Q: The target is a head-tail adaptor protein from Sphingomonas, possibly a single domain of it, and the binder is a nanobody.

Target sequence: MSAEFAGALTQRVAILRRSADRDDLGGAAGDWSVVAGAWAALEPITAAAWGEGDLPTATPRWRAVLRVGADVAPGDRLQWRLLLLTVRTVGTDPAWPDRIALTLEEDR

Starting nanobody: QVQLVESGGGLVQAGGSLRLACIASGRTLSIKASAWFRQAPGKEREFVAAIHTEFGLPYYGESVKGRFTISRDNAKNTVYLQMNRLKPEDTAVYFCAASRGTGKLLEDPQDYDFWGQGTQVTVSS

Computed backbone of the complex, before any changes:
Amino acid sequence: MSAEFAGALTQRVAILRRSADRDDLGGAAGDWSVVAGAWAALEPITAAAWGEGDLPTATPRWRAVLRVGADVAPGDRLQWRLLLLTVRTVGTDPAWPDRIALTLEEDR
Amino acid sequence: QVQLVESGGGLVQAGGSLRLACIASGRTLSIKASAWFRQAPGKEREFVAAIHTEFGLPYYGESVKGRFTISRDNAKNTVYLQMNRLKPEDTAVYFCAASRGTGKLLEDPQDYDFWGQGTQVTVSS
Repeated sequence: MSAEFAGALTQRVAILRRSADRDDLGGAAGDWSVVAGAWAALEPITAAAWGEGDLPTATPRWRAVLRVGADVAPGDRLQWRLLLLTVRTVGTDPAWPDRIALTLEEDR
Repeated sequence: QVQLVESGGGLVQAGGSLRLACIASGRTLSIKASAWFRQAPGKEREFVAAIHTEFGLPYYGESVKGRFTISRDNAKNTVYLQMNRLKPEDTAVYFCAASRGTGKLLEDPQDYDFWGQGTQVTVSS
């Protein structure tokens, strides 16, 4: 990983994943737990810049970049500051093998 | 099953500091997130800060960011709120809260399962 890329990962996020199993207290499937902390770069995706007809304007979207190998999957949530962001896609670009890119939607 | 008790409130002059503590007892291993809220007379309860039990990740309301620090001592089952550069606008009853889950809105009081009785903080000019 280049030093320039590592220095751009300035935002701390918690990666949350929903459990498939019930816990000991009889909790419903889908309880969330923090599975990792990670450093990320985040930027918003504006509706005007990306075509408003593709998404409702009330559903803000974000792009995030993390190190390759980060433990994150579609359906996970990122807690970033006070925002809760659902991971929609996780992708790689062969030109940039040291990183992964996420698209995220704000919850509620 | 979880009891929360706040302490450390009091009267302080503007620019001063206070440290609040929230001691948990009972089934404390069930706590996944802890928070501080505050309520001034005639106002709605306002989110101040939260911390995840796992990894100790902190979160702050905009009005207190840079002045307040939330932390957790797992050995003592205690969550602290260090309040610096206090302003008269910080005057409120401060409540400790805890949740059995994460993945909820940290700012929403309805997402917290357990609450303390509150401690008064008064900041005089």

How does this design sit on the target?

A: It has no reliably predicted placement. Every structure and binding outcome here is computed, not measured. The starting design serves as the current lead, and residues are numbered sequentially along each chain, without an antibody scheme.

Q: Is the nanobody mutation L106I, in CDR3, bad news for predicted binding?

A: Yes, it's predicted to be bad news. Isoleucine keeps the hydrophobic bulk but branches nearer the backbone. Neither design has a dependable pose, so contacts can't explain the drop.

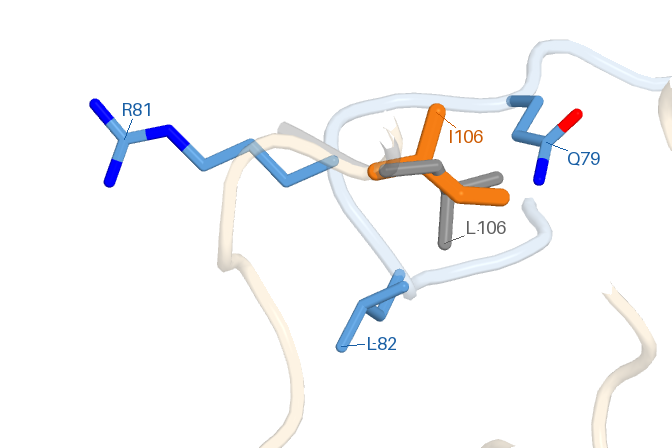
L106I near target Gln79, Arg81 and Leu82, with the old binder laid onto the new pose, the old side chain gray, the new one orange and target residues blue. Dashes in these pictures mark polar contacts in a single prediction; the discussion ignores those that don't recur across predictions.

Q: What happens to predicted binding with R27F in CDR1 and E107W in CDR3?

A: It likely goes down. Two charged side chains become large aromatic ones, yet the nanobody still finds no clear placement. Neither mutation can be blamed alone.

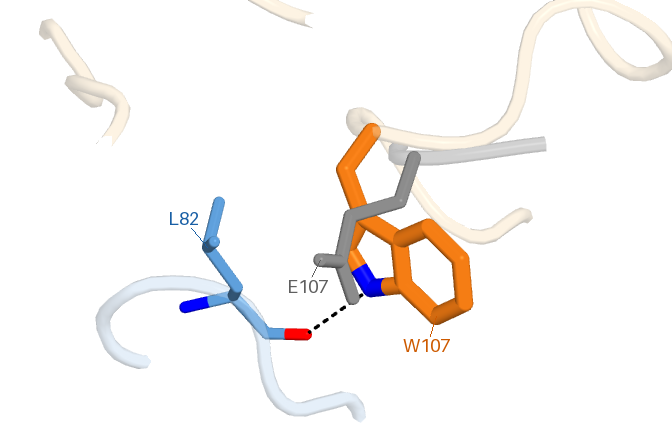
E107W beside the target's Leu82.

Q: If the E54S candidate, changed in CDR2, were built, would it be expected to beat the current lead?

A: Probably not; it would fall short. Serine removes a negative charge and shortens the side chain, but with both poses uncertain, the cause is unclear.

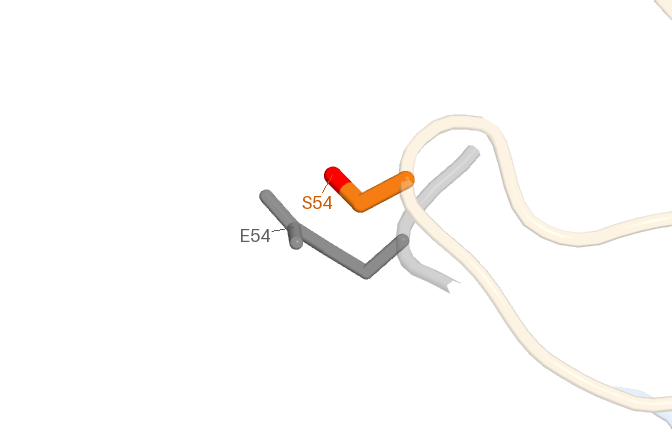
E54S, with the old binder laid onto the new pose and no target residue near enough to draw.

Q: Should the E107A candidate, in CDR3, bind worse than the current lead?

A: No, it's predicted to bind about the same. The small alanine just grazes the target's Leu82. Losing the glutamate brings no apparent benefit, so the starting design stays.

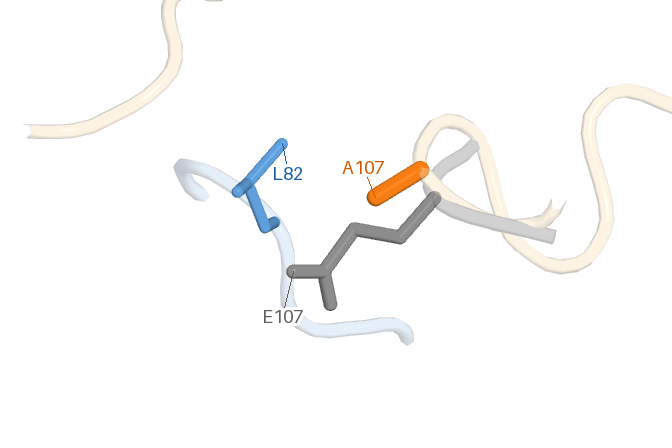
E107A beside the target's Leu82.

Q: Is pairing R27S in CDR1 with Y59H in CDR2 bad news for predicted binding?

A: Yes, the prediction is weaker. The pair removes a positive charge and swaps tyrosine for a smaller, more polar ring. The placement stays unresolved, and their effects can't be separated.

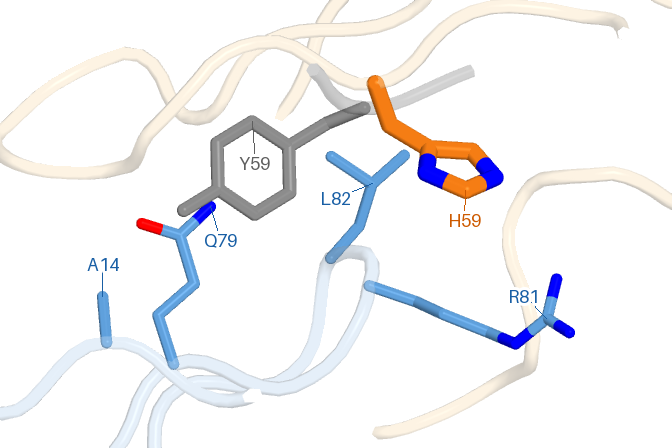
Y59H with the target's Ala14, Gln79, Arg81 and Leu82.

Q: What does L57I, in CDR2, do to predicted binding?

A: It likely goes up. The nanobody now takes a defined pose, with Ile57 against the target's Arg12 and Ala14. Both lie on a strand, where alanine's methyl and arginine's hydrocarbon stem offer a nonpolar surface. Isoleucine's branching may fit it better than leucine's, though there is no reliable earlier pose to compare. This candidate becomes the current lead.

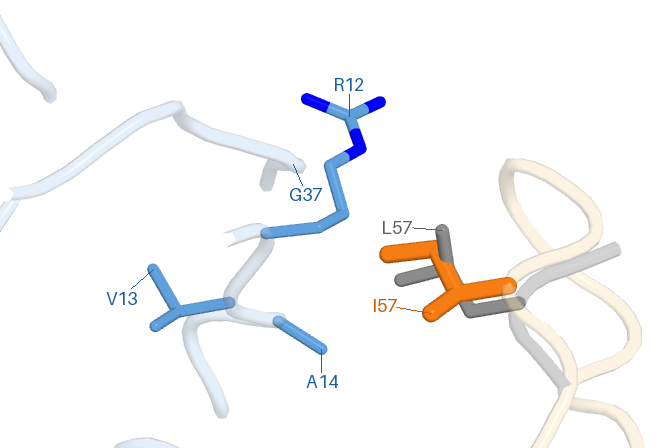
L57I with the target's Arg12, Val13, Ala14 and Gly37.

Q: Would adding Y59N, in CDR2, be expected to beat that lead?

A: Probably not; it would fall far short. Tyr59 lies against the target's Gln79 and Arg81, and with asparagine the pose becomes uncertain. A short amide presumably can't replace the broad ring along those long side chains.

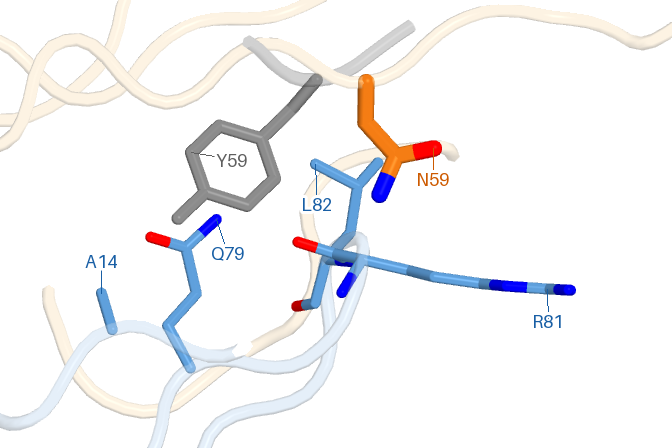
Y59N with the target's Ala14, Gln79, Arg81 and Leu82.

Q: Should a candidate with H52V in CDR2 and T102A in CDR3 bind worse than the current lead?

A: Yes, far worse in the prediction. The nanobody's His52 rests on the target's Val34 and Gln79, while its Thr102 touches Val34 and hydrogen-bonds to the backbone of the target's Trp32. With both shortened, no clear pose remains. They may leave Val34 poorly covered, but either could be responsible.

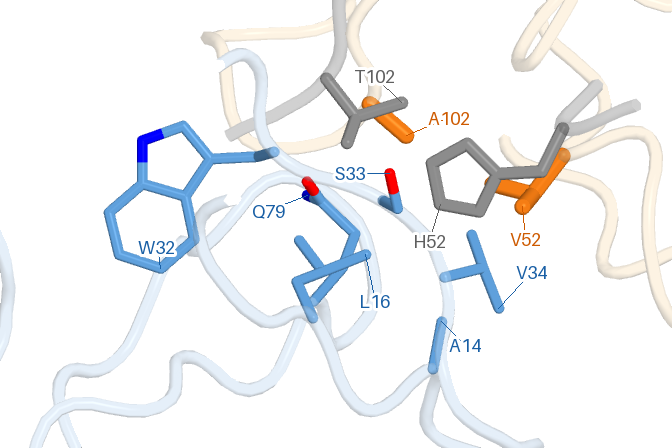
T102A and H52V with the target's Ala14, Leu16, Trp32, Ser33, Val34 and Gln79.

Q: Is Y59D, in CDR2, bad news for predicted binding?

A: Yes, the predicted loss is large. Aspartate could in principle pair with the target's Arg81, but the tyrosine's packing on Gln79 and Arg81 goes, along with any reliable pose. As with asparagine, the missing ring seems to be the problem, and a complementary charge doesn't make up for it.

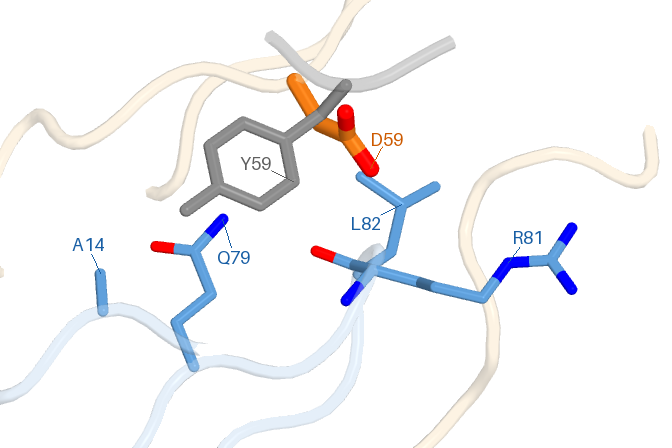
Y59D with the target's Ala14, Gln79, Arg81 and Leu82.

Q: What happens to predicted binding with H52L in CDR2 and T102Y in CDR3?

A: It likely drops sharply. Both original residues meet the target's Val34, and the candidate has no settled placement. Leucine lacks histidine's flat ring, and tyrosine may be too bulky for threonine's spot, but the pair doesn't show which matters.

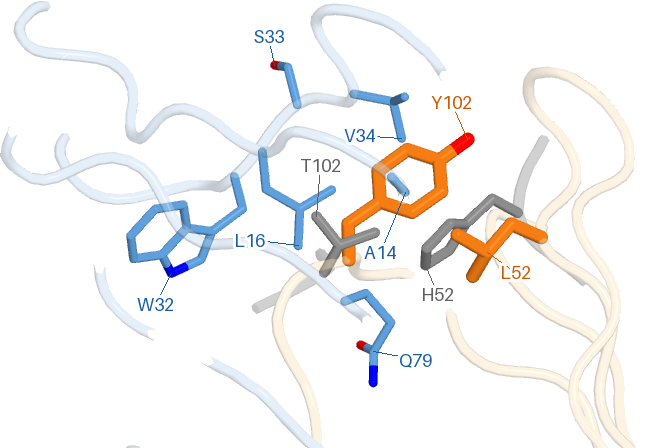
T102Y and H52L with the target's Ala14, Leu16, Trp32, Ser33, Val34 and Gln79.

Q: If built, would the F55H candidate, in CDR2, be expected to outdo the current lead?

A: Probably not; it would fall well behind. Phe55 covers the target's Val34, Val35 and Ala36, a nonpolar run of strand, and histidine leaves the pose in doubt. This patch seems to want a hydrophobic partner, which a smaller, polar ring doesn't supply.

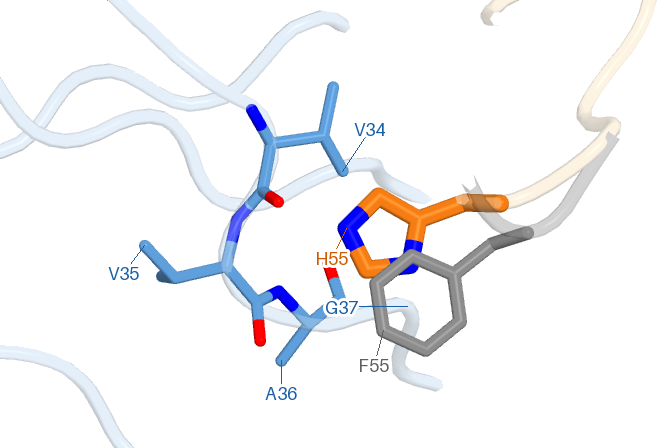
F55H with target Val34, Val35, Ala36 and Gly37, the variant laid onto the earlier design's pose.

Q: Should I57V with Y59T, both in CDR2, bind worse than the current lead?

A: Yes, it's predicted to be much worse. Valine trims the side chain lying on the target's Arg12 and Ala14, threonine removes the ring on its Gln79 and Arg81, and the placement becomes unreliable. Earlier tyrosine replacements suggest Y59T could be enough, so valine's own effect is unknown.

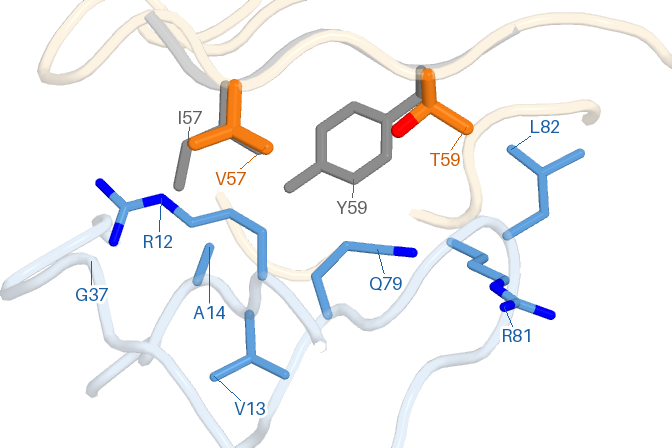
I57V and Y59T with target Arg12, Val13, Ala14, Gly37, Gln79, Arg81 and Leu82, the variant laid onto the earlier design's pose.

Q: Are G101N and T102V, together in CDR3, bad news for predicted binding?

A: No, they're predicted to be good news. Gly101 has no lasting contact, whereas Asn101 touches the target's Asp31 and hydrogen-bonds to its Trp32 backbone. Val102 gives up threonine's bond to that backbone, but its packing spreads from the target's Val34 to Leu16, Trp32 and Ser33 as well. The nanobody's Lys32, in CDR1, also gains a hydrogen bond to the target's Trp32 backbone.

Valine is threonine's shape with a methyl for the hydroxyl, which plausibly suits this largely nonpolar patch while neighbors take over the hydrogen bonding. Neither mutation can take sole credit, and both pass into the current lead.

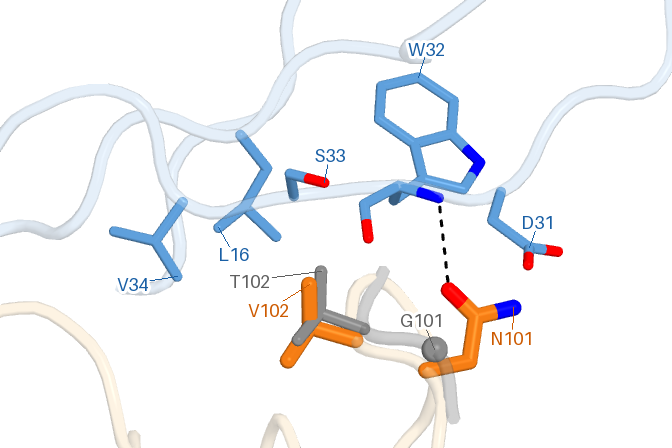
T102V and G101N with the target's Leu16, Asp31, Trp32, Ser33 and Val34.

Q: What happens to predicted binding with F55I and I57R, both in CDR2?

A: It likely falls a long way. Ile55 keeps the target's Val34 but misses Val35 and Ala36. Arg57 loses the target's Ala14 and brings a positive charge close to its Arg12. Elsewhere, the nanobody's Lys32 loses its bond to the target's Trp32 backbone, and Val102 slips off the target's Val34. A like-charge approach between nanobody Lys65 and target Arg81 also disappears. Reduced coverage and the new repulsion may both contribute.

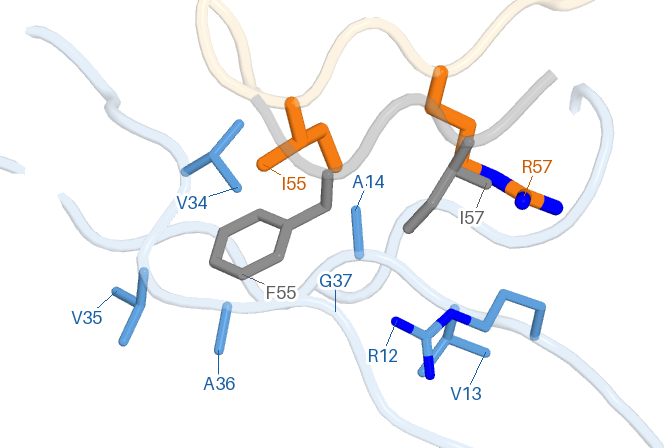
F55I and I57R with the target's Arg12, Val13, Ala14, Val34, Val35, Ala36 and Gly37.

Q: Would the H52F candidate, in CDR2, be expected to beat the current lead?

A: Most likely, yes. Phenylalanine keeps histidine's contacts with the target's Val34 and Gln79 and also reaches Ala14. A larger, nonpolar flat ring seems to fill this space better, which fits the poor predictions for the pairs containing valine or leucine here. The nanobody's Asn101 loses its contacts with target Asp31 and Trp32, so those appear dispensable. H52F joins the current lead.

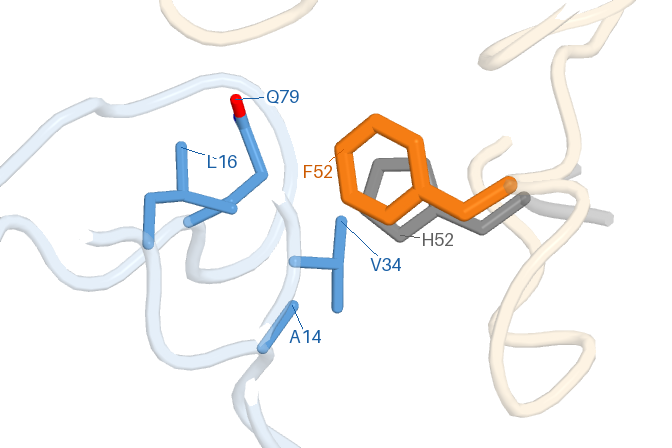
H52F with the target's Ala14, Leu16, Val34 and Gln79.

Q: Should the S99A candidate, in CDR3, bind worse than that lead?

A: No, about the same is predicted. Neither serine nor alanine holds a contact with the target, so the hydroxyl seems unimportant there. The nanobody's Val102 loses its touch on target Val34 without evident cost. The lead keeps Ser99.

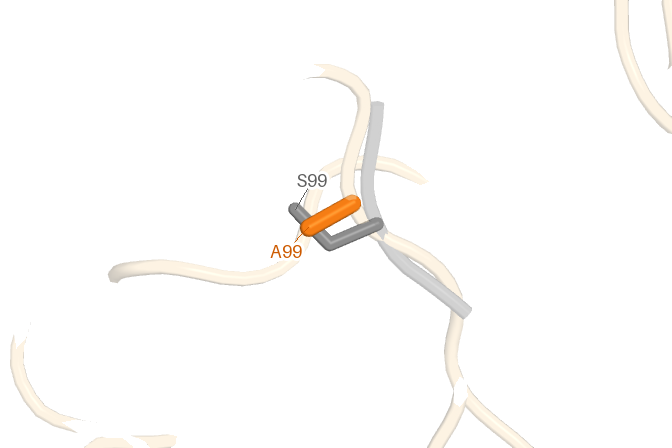
S99A, with no target residue near enough to draw.

Q: Is S30I, in CDR1, bad news for predicted binding?

A: No, neither good nor bad. Serine has no persistent contact, and isoleucine only brushes the target's Leu25. So glancing a hydrophobic contact probably buries too little surface to matter, and the mutation isn't kept.

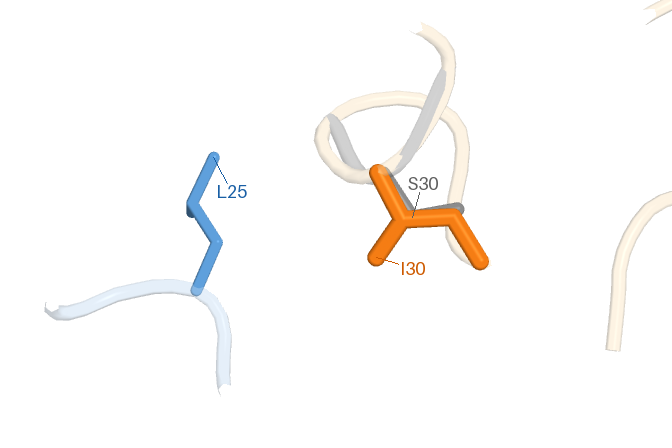
S30I beside the target's Leu25.

Q: What happens to predicted binding with E107Y, in CDR3?

A: It likely stays put. Glutamate and tyrosine both rest against the target's Leu82, on a loop, and the ring finds no new partner. Alanine was also neutral in the starting design, so this position appears tolerant. Glu107 stays.

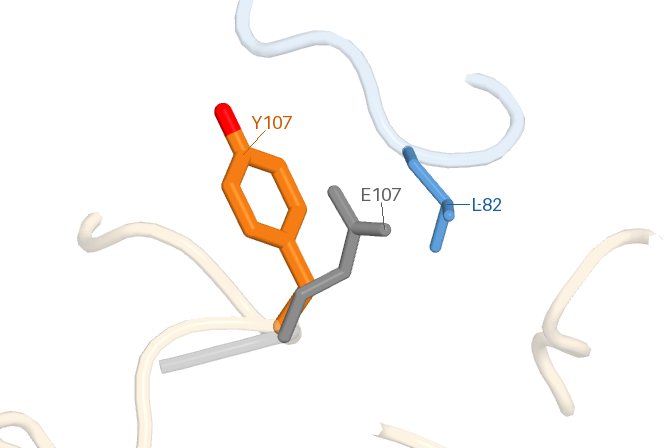
E107Y beside the target's Leu82.

Q: If built, would the R100K candidate, in CDR3, be expected to beat the current lead?

A: Probably not; they'd be even. The positive charge is preserved, and neither side chain engages the target steadily. The nanobody's Ile57 loses contact with target Arg12, with no clear predicted penalty. The lead is unchanged.

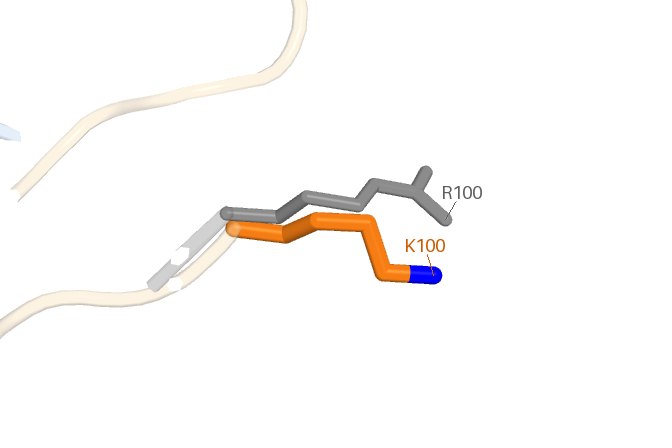
R100K, with no target residue near enough to draw.

Q: Which design comes out best overall?

A: The one carrying H52F, L57I, G101N and T102V. It is predicted to bind far better than the start, though its modelled interface is only moderately confident.

Final nanobody: QVQLVESGGGLVQAGGSLRLACIASGRTLSIKASAWFRQAPGKEREFVAAIFTEFGIPYYGESVKGRFTISRDNAKNTVYLQMNRLKPEDTAVYFCAASRNVGKLLEDPQDYDFWGQGTQVTVSS

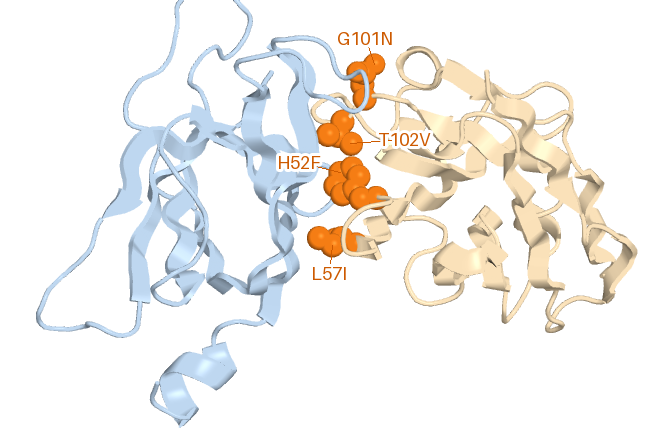
The whole final complex, with the target pale blue, the binder pale orange and side chains that differ from the start as orange spheres.

Q: What does this target want from a binder?

A: The predictions favor nonpolar, well-fitted side chains over its strands, centered on the target's Val34. CDR2 supplies much of this: Phe52 on target Ala14, Val34 and Gln79, Phe55 along Val34 to Ala36, and the branched Ile57 on Arg12 and Ala14. They also favor tyrosine at nanobody position 59, whose ring lies on target Gln79 and Arg81 while it hydrogen-bonds to the Gln79 backbone. In CDR3, the compact Val102 covers target Leu16 and Trp32 to Val34, though its gain comes paired with G101N.

Around that core, the nanobody's Lys32 hydrogen-bonds to target Ser33 and the Trp32 backbone, its Gly103 backbone bonds to target Arg77, and its Glu54 touches Val34. Its Leu106 meets target Gln79 and joins Glu107 and the framework's Phe47 around target Leu82.

The substitutions tried at nanobody positions 30, 99 and 100, and the single ones at 107, offer no predicted gain. The predictions argue against small polar residues at 59 and a polar ring at 55. Less certainly, since these mutations come in pairs, they disfavor losing the ring at 52 or 55, a much smaller or larger residue at 102, and a positive charge at 57 facing the target's Arg12.